Rebuilding a nanobody's contacts with the antitoxin HigA, one mutant at a time

The target is a HigA family addiction module antitoxin from an unclassified Brevundimonas, and the sequence shown may be one domain of it. HigA proteins are the antitoxin half of toxin-antitoxin pairs. The binder is a nanobody, a single antibody domain that grips its target mainly through three loops, CDR1, CDR2 and CDR3.

Target, HigA antitoxin: MKQHRADPIPWDGDYSRFSRPLAHPGEHLRLDYLPEFKLDAQALSRALGLSDDSLVQMLLNEQLSVSLDLASKLGVVFGTSTEYWLNLQASHDQSVVALKHRP
Binder, starting nanobody: QVQLVESGGGLVQAGGSLTLSCVASGRTSSIISVGWFRQAPGKEREFVAAILRVGGVTNYADSVKGRFTISRDDAKNTVYLQMNSLKPEETAVYYCAANLSSPFRERPGDYDYWGQGTQVTVSS

Folding the sequences together gives this model.
């Protein structure tokens, strides 16, 4: 089982070489996981055990960083590890910082 | 399972241009990134460029930055490598490779599927 559950390893190279920041977990959800699992924001919120979709909407708009608790819940819903989502967030954050010191 | 097929190699004069294509088939939604590598005779495979499926983020080896462009066409499941201002030392077999486990690795051992390669020969 290697397809959508590959456990990303934080990259140890120079993030400033990238053409843009690595995708935020919200971009992964919008472009990859929501279409594949045929979920919308409300359905994902219910699957995460949330009372409304406001937190998921913030995540999909990339206005929320993935916490340990949220990463764990996403892992249950999508069949990934908790670390999958934490590593996506960390890679995004590191790439943003690295690209900021270049124009 | 993923299959990759390169094309577009050939003989070109120094300073010339070529475009390589890598057509992916099979479980292409599982691909995290596609990378191009090259191997000159007697040398190890070296990283050239990579593109992520999510977000289209690109990364280039320093030796090719500004001269080579990696891009993709999702409708055709094809990744391209446009090579401009080619140098004789860039003579090599060029391989495309797919990574299903992590973003942006530069080591060949981190890639899960490989094409057969396409020969590029740059004459002086």
């Amino acid at each position: 089982m290697k397809q959508h559950r590959a456990d990303p390893i934080p990259w140890d190279g120079d993030y400033s070489r990238f053409s843009r920041p690595l995708a935020h977990p919200g971009e992964h959800l919008r472009l990859d996981y929501l279409p594949e699992f045929k979920l919308d924001a409300q359905a994902l919120s219910r699957a995460l055990g949330l009372s409304d979709d406001s937190l998921v909407q913030m995540l999909l708009n990339e206005q929320l960083s993935v916490s340990l608790d949220l990463a764990s819940k996403l892992g249950v819903v999508f069949g990934t590890s908790t670390e999958y989502w934490l590593n996506l967030q960390a890679s995004h954050d590191q790439s943003v910082v690295a690209l900021k010191h270049r124009p | 399972q993923v299959q990759l097929v390169e094309s577009g190699g050939g003989l070109v004069q120094a300073g010339g241009s070529l475009t390589l294509s890598c057509v992916a088939s099979g479980r292409t939604s599982s691909i995290i990134s596609v990378g191009w590598f090259r191997q000159a005779p007697g040398k190890e495979r070296e990283f050239v460029a990579a593109i992520l499926r999510v977000g289209g983020v690109t990364n280039y080896a320093d030796s090719v930055k500004g001269r080579f462009t990696i891009s993709r066409d999702d409708a055709k499941n094809t990744v391209y490598l446009q090579m401009n201002s080619l140098k004789p030392e860039e003579t090599a077999v060029y391989y495309c490779a797919a990574n299903l486990s992590s973003p942006f690795r530069e080591r060949p051992g981190d890639y899960d599927y490989w094409g057969q390669g396409t020969q590029v020969t740059v004459s002086s």

Residues are numbered sequentially along each chain as shown, not by an antibody scheme. Every structure and every binding call here is computed; none of it has been measured.

The modelled site on HigA is mixed. Trp11, Phe18 and Leu22 offer greasy and aromatic surface, Arg17 and Arg20 bring positive charge, and Glu27 and Asp32 bring negative charge. In the starting nanobody, CDR2 does much of the work: Arg53 forms a salt bridge with target Asp32, Val54 packs against Glu27 and His28, and Thr58 hydrogen-bonds to Ser19. From CDR3, Phe104 packs on Trp11, Phe18 and Leu22, while Glu106 pairs with Arg17. Each mutant below is compared with the parent, meaning the best design so far.

1. The first replacement is p.Ser102His, in CDR3. In the parent, Ser102 makes only light contact with the target's Ile9. Histidine is larger, with a ring that can be polar or charged. Predicted affinity falls, and the parent stays. The model doesn't place the mutant confidently, so there are no new contacts to read and no clear reason for the loss.

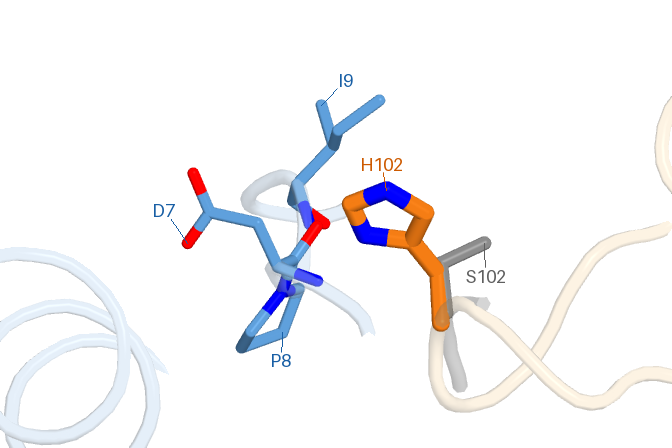
Close-up of p.Ser102His laid onto the earlier design's pose, with the old side chain in gray, the new one in orange and target residues Asp7, Pro8 and Ile9 in blue. Dashes in these pictures mark polar contacts in a single prediction; the text counts only contacts that most of the models share.

2. Next comes p.Asn59Leu, in CDR2. Asn59 hydrogen-bonds to the target's Arg17 and packs on Phe18, so the replacement trades a polar side chain for a greasy one. Computed binding goes up by a large margin, and this mutant becomes the parent. Leu59 packs on Trp11, Arg17 and Phe18. A nonpolar side chain probably suits these aromatic neighbors well enough to outweigh the lost hydrogen bond.

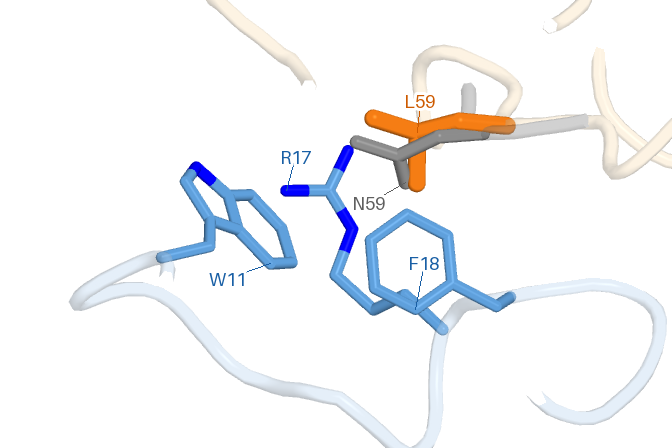
Close-up of p.Asn59Leu with target residues Trp11, Arg17 and Phe18.

3. p.Leu52Ile is a subtle CDR2 replacement: the two side chains have the same atoms, branched differently. Leu52 only grazes the target's Leu22. Even so, predicted affinity falls steeply, and the parent is kept. No confident placement comes back for the mutant. So light a contact doesn't explain so large a loss, and the cause stays open.

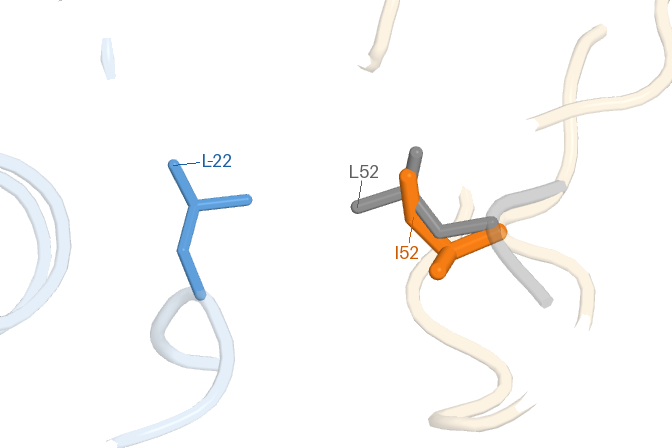
Close-up of p.Leu52Ile laid onto the earlier design's pose, with target residue Leu22.

4. Three replacements arrive together: p.Ser29Arg + p.Ser30Pro in CDR1 and p.Ser101Phe in CDR3. In the parent, Ser29 lightly touches the target's Arg5, Ser30 has no steady contact, and Ser101 lightly touches Ala6. Computed binding goes up, and the triple mutant becomes the parent. Arg29 now forms a salt bridge with Glu36, a natural match of opposite charges. Pro30 still has no steady contact, and Phe101 still only brushes Ala6. Nearby, the binder's Pro103 and Arg105 gain packing on Ile9, while Phe104 gives up Leu22. The gain belongs to the trio; nothing here divides it.

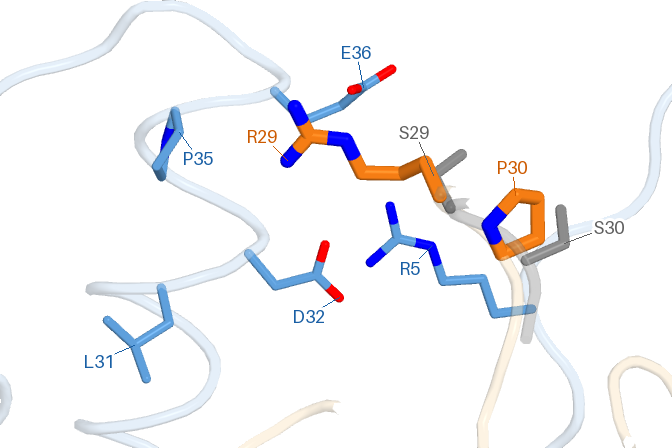
Close-up of p.Ser29Arg + p.Ser30Pro with target residues Arg5, Leu31, Asp32, Pro35 and Glu36.

5. Another triple falls entirely in CDR2: p.Arg53Glu + p.Val54Asn + p.Gly55Tyr. Arg53 pairs with the target's Asp32, though it also sits near the like-charged Arg5. Val54 packs on Glu27 and His28, and the backbone of Gly55 hydrogen-bonds to Arg20. Predicted affinity falls a long way, so the parent stands. The mutant has no reliable pose. Placing a negative Glu53 where Arg53 met Asp32 likely hurts, but the three effects can't be separated here.

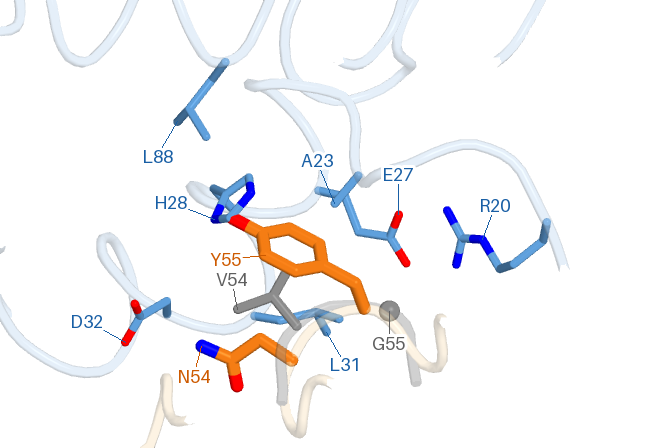
Close-up of p.Val54Asn + p.Gly55Tyr laid onto the earlier design's pose, with target residues Arg20, Ala23, Glu27, His28, Leu31, Asp32 and Leu88.

6. p.Arg29Gly removes the whole side chain that makes the CDR1 salt bridge with the target's Glu36. Computed binding holds about level, and the parent is retained. Gly29 makes just a light contact with Arg5. In this parent, then, the modelled salt bridge seems to add little, perhaps because charged groups must give up water to pair.

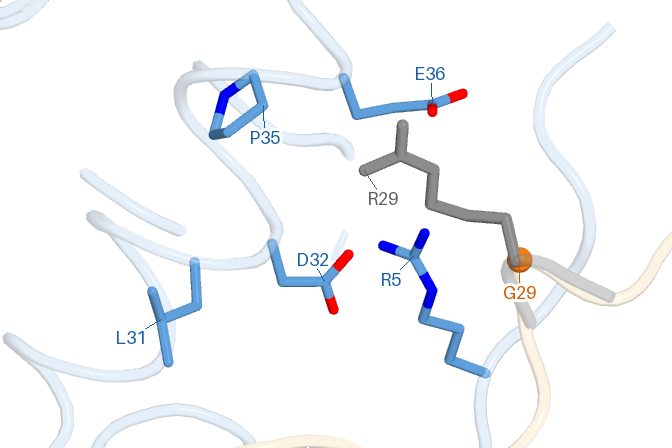
Close-up of p.Arg29Gly with target residues Arg5, Leu31, Asp32, Pro35 and Glu36.

7. This mutant combines p.Arg29Ser in CDR1 with p.Phe101Ala + p.Phe104Leu in CDR3. Arg29 pairs with the target's Glu36, Phe101 brushes Ala6, and Phe104 packs on Trp11 and Phe18. Predicted affinity falls sharply, and the parent remains. Ser29 lightly meets Arg5, and Ala101 lightly meets Ala6, Asp7, Pro8 and Ile9. Leu104 keeps Phe18 but not Trp11, and Pro103 and Arg105 lose their packing on Ile9. Losing an aromatic ring beside Trp11 may matter, but the replacements share the blame.

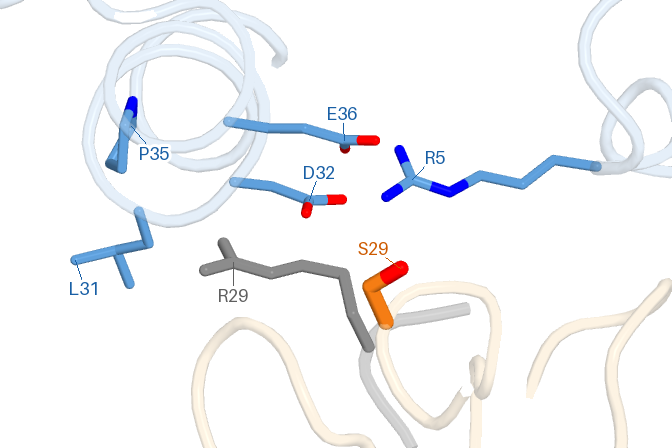
Close-up of p.Arg29Ser with target residues Arg5, Leu31, Asp32, Pro35 and Glu36.

8. p.Leu59Phe returns to the CDR2 position that packs on the target's Trp11, Arg17 and Phe18. Phenylalanine is also nonpolar, but bulkier and aromatic. Computed binding goes down by a large margin; the parent keeps its place. The whole pose shifts, Phe59 packs on Phe18 alone, and Pro103 loses Ile9. The likely problem is size: the ring seems too big for the space that leucine fills.

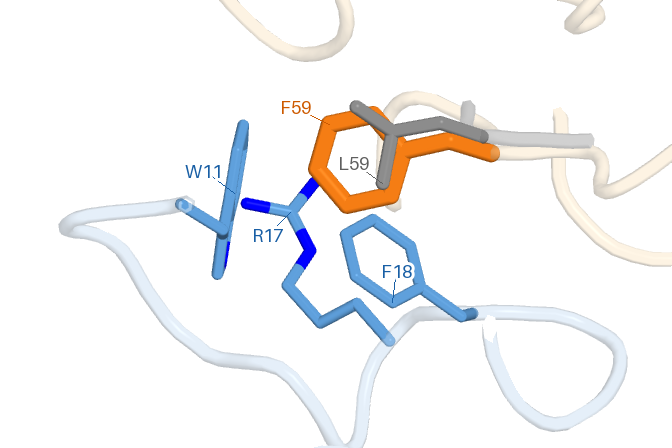
Close-up of p.Leu59Phe with target residues Trp11, Arg17 and Phe18.

9. Here p.Arg29Ser + p.Ser33Arg in CDR1 join p.Leu59Asn in CDR2. Arg29 holds its salt bridge with the target's Glu36, Ser33 has no steady contact, and Leu59 packs on Trp11, Arg17 and Phe18. Predicted affinity falls heavily, leaving the parent unchanged. No trustworthy pose emerges. Returning a polar asparagine to position 59 is a plausible part of the loss, given the second trial, but this mutant alone can't prove it.

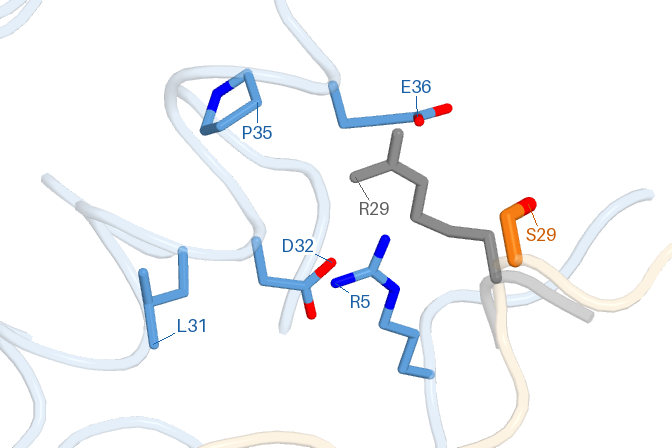
Close-up of p.Arg29Ser laid onto the earlier design's pose, with target residues Arg5, Leu31, Asp32, Pro35 and Glu36.

10. p.Ser102Tyr revisits the CDR3 position from the first trial. In the current parent, Ser102 only grazes the target's Ala6. Computed binding goes up, and the mutant becomes the parent. Tyr102 packs on Pro8, His28 and Leu88, hydrogen-bonds to His28, and forms a backbone-to-backbone hydrogen bond with Ile9. Phe101 now packs on Ala6, and the backbone of Arg29 hydrogen-bonds to Arg5, although their like charges sit close. Pro103 lets go of Ile9. Tyrosine's large ring and polar hydroxyl probably suit this mix of greasy and polar neighbors.

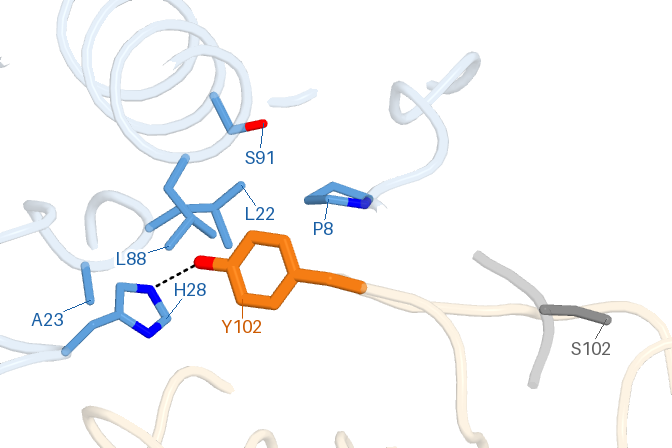
Close-up of p.Ser102Tyr, the old binder laid onto the new pose, with target residues Pro8, Leu22, Ala23, His28, Leu88 and Ser91.

11. p.Arg29Ser is now tried alone. In the new parent, Arg29 forms a salt bridge with the target's Asp32, packs on Glu36, and hydrogen-bonds to Arg5 through its backbone. Predicted affinity falls, and the parent holds. Ser29 touches only Arg5, and lightly. Tyr102 also loses Pro8 and its hydrogen bonds to Ile9 and His28, while gaining packing on Ile9. Serine has no charge to offer Asp32, which likely contributes. Arginine appears to matter more here than it did in the earlier parent.

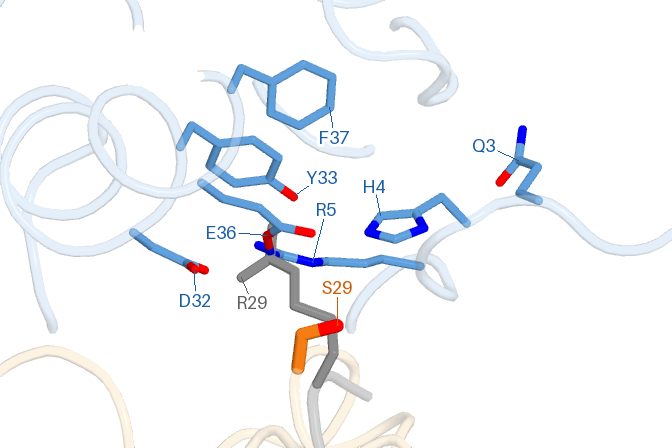
Close-up of p.Arg29Ser with target residues Gln3, His4, Arg5, Asp32, Tyr33, Glu36 and Phe37.

12. p.Val54Ile adds one carbon to a CDR2 side chain that packs on the target's Glu27, His28 and Asp32. Computed binding is essentially unchanged, so the parent carries on. Ile54 packs on His28, Leu31 and Asp32, exchanging Glu27 for Leu31. The two side chains are both branched and nonpolar, which fits the near-tie.

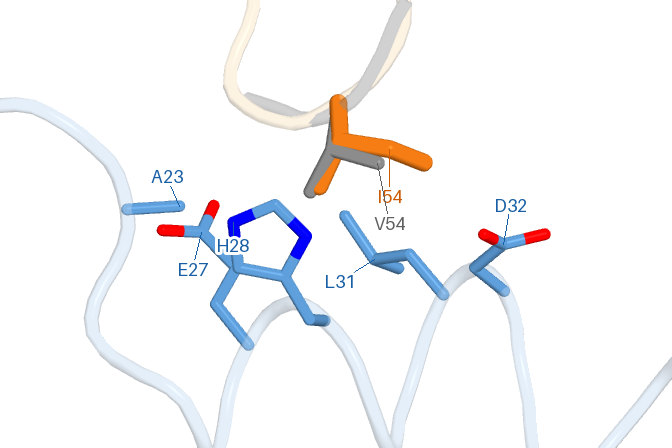
Close-up of p.Val54Ile with target residues Ala23, Glu27, His28, Leu31 and Asp32.

13. p.Arg105Phe replaces a charged CDR3 residue that only skims the target's Ile9 with an aromatic one. Predicted affinity falls, and the parent survives. Yet Phe105 packs on Trp11 and Phe18, Val54 gains Ala23, Tyr102 gains Ala6, and Phe104 gains Ile9. On the other side, the backbone of Arg29 loses its hydrogen bond to Arg5, and Val54 loses Asp32. The contacts don't settle why the balance is unfavorable; extra packing is no guarantee of a better prediction.

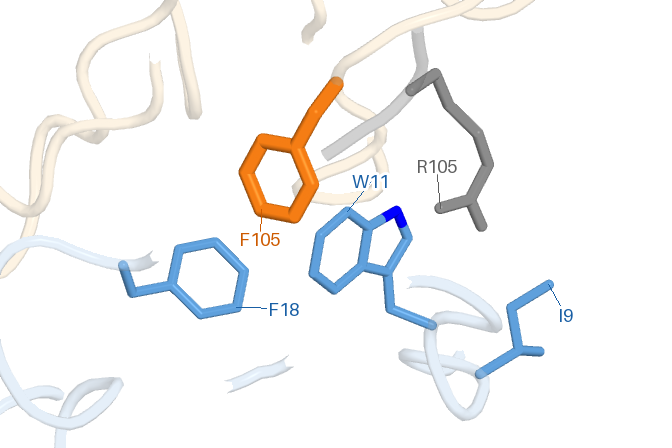
Close-up of p.Arg105Phe with target residues Ile9, Trp11 and Phe18.

14. p.Gly55Met puts a long, flexible side chain on a CDR2 glycine whose backbone hydrogen-bonds to the target's Arg20. Computed binding goes down drastically, and the parent is kept. The model finds no confident pose for the mutant. Glycine has no side chain, so the added bulk is the likely trouble.

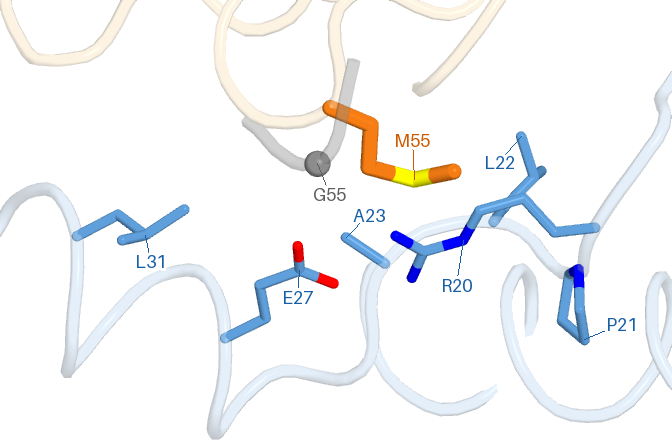
Close-up of p.Gly55Met with target residues Arg20, Pro21, Leu22, Ala23, Glu27 and Leu31.

15. p.Leu59Asp places a negative charge at the CDR2 position that packs on the target's Trp11, Arg17 and Phe18. Predicted affinity falls by a wide margin, and the parent stays. Asp59 does form a salt bridge with Arg17 and still packs on Phe18, but contact with Trp11 is gone. Val54 also loses Asp32. A charged group is probably a poor match for this aromatic surface, and the salt bridge doesn't appear to make up for it.

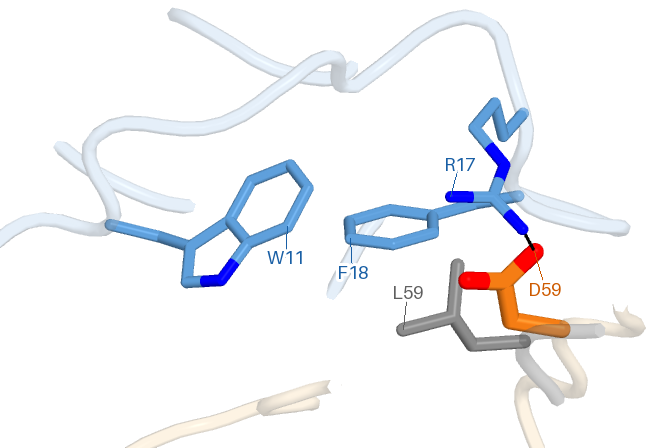
Close-up of p.Leu59Asp with target residues Trp11, Arg17 and Phe18.

16. p.Tyr102Asn swaps the CDR3 tyrosine for a small polar residue. Tyr102 packs on the target's Pro8, His28 and Leu88 and hydrogen-bonds to Ile9 and His28. Computed binding goes down, and the parent is unchanged. Asn102 merely brushes Ala6. Val54 gains Ala23, but Arg29 loses both its backbone hydrogen bond to Arg5 and its salt bridge with Asp32. Asparagine has no ring with which to replace the lost packing.

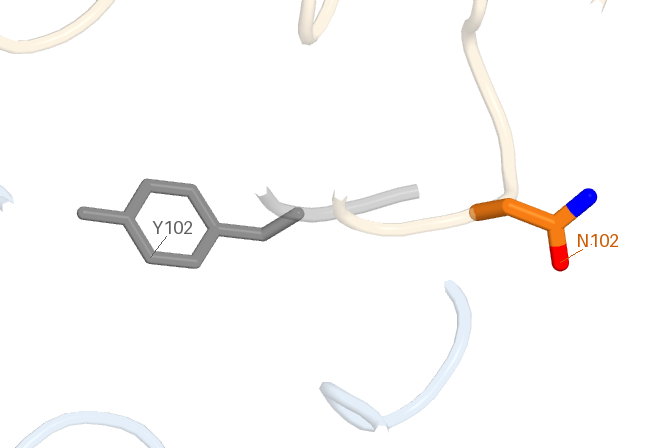
Close-up of p.Tyr102Asn, the old binder laid onto the new pose, with no target residue close enough to be drawn.

The overall best is the p.Ser102Tyr mutant from trial 10. It differs from the starting nanobody by p.Ser29Arg + p.Ser30Pro + p.Asn59Leu + p.Ser101Phe + p.Ser102Tyr, and its predicted affinity is far higher than the start's.

Final nanobody: QVQLVESGGGLVQAGGSLTLSCVASGRTRPIISVGWFRQAPGKEREFVAAILRVGGVTLYADSVKGRFTISRDDAKNTVYLQMNSLKPEETAVYYCAANLFYPFRERPGDYDYWGQGTQVTVSS

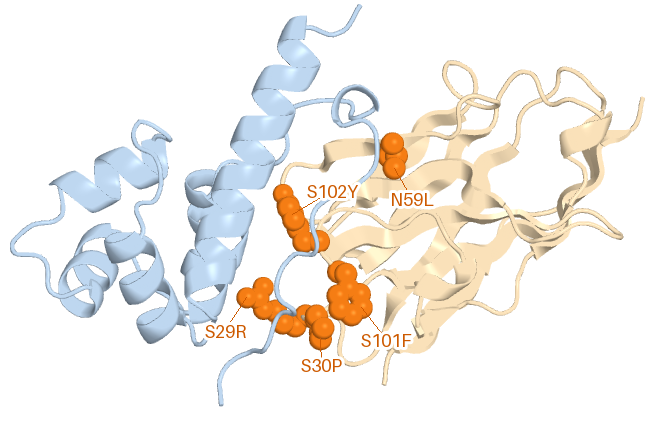
The whole final complex, with the target in pale blue, the binder in pale orange and the side chains that differ from the start as orange spheres.

What does this target want from a binder? The predictions favor a medium-sized, nonpolar side chain at position 59, against Trp11, Arg17 and Phe18. Leucine does best there; phenylalanine and aspartate each fail alone, and asparagine is weaker. Position 102 favors tyrosine, which reaches Pro8, Ile9, His28 and Leu88, over serine or asparagine. Histidine also fell short, though in an earlier parent.

At position 29, arginine is favored once Tyr102 is present, facing Asp32 and Glu36; before that, glycine did about as well. Position 54 accepts valine or isoleucine, position 55 should stay glycine, and position 52 favors leucine over isoleucine for reasons the contacts don't show. Keeping Arg53 and Phe104 looks prudent, but both were changed only in combinations, as were Pro30 and Phe101. Val57, Thr58, Tyr60 and Glu106 make contacts in the final model but were never tested.

What to avoid is bulk at position 55, charge or a large ring at 59, and phenylalanine at 105. A new salt bridge or extra packing, taken alone, is not a reason to expect stronger binding.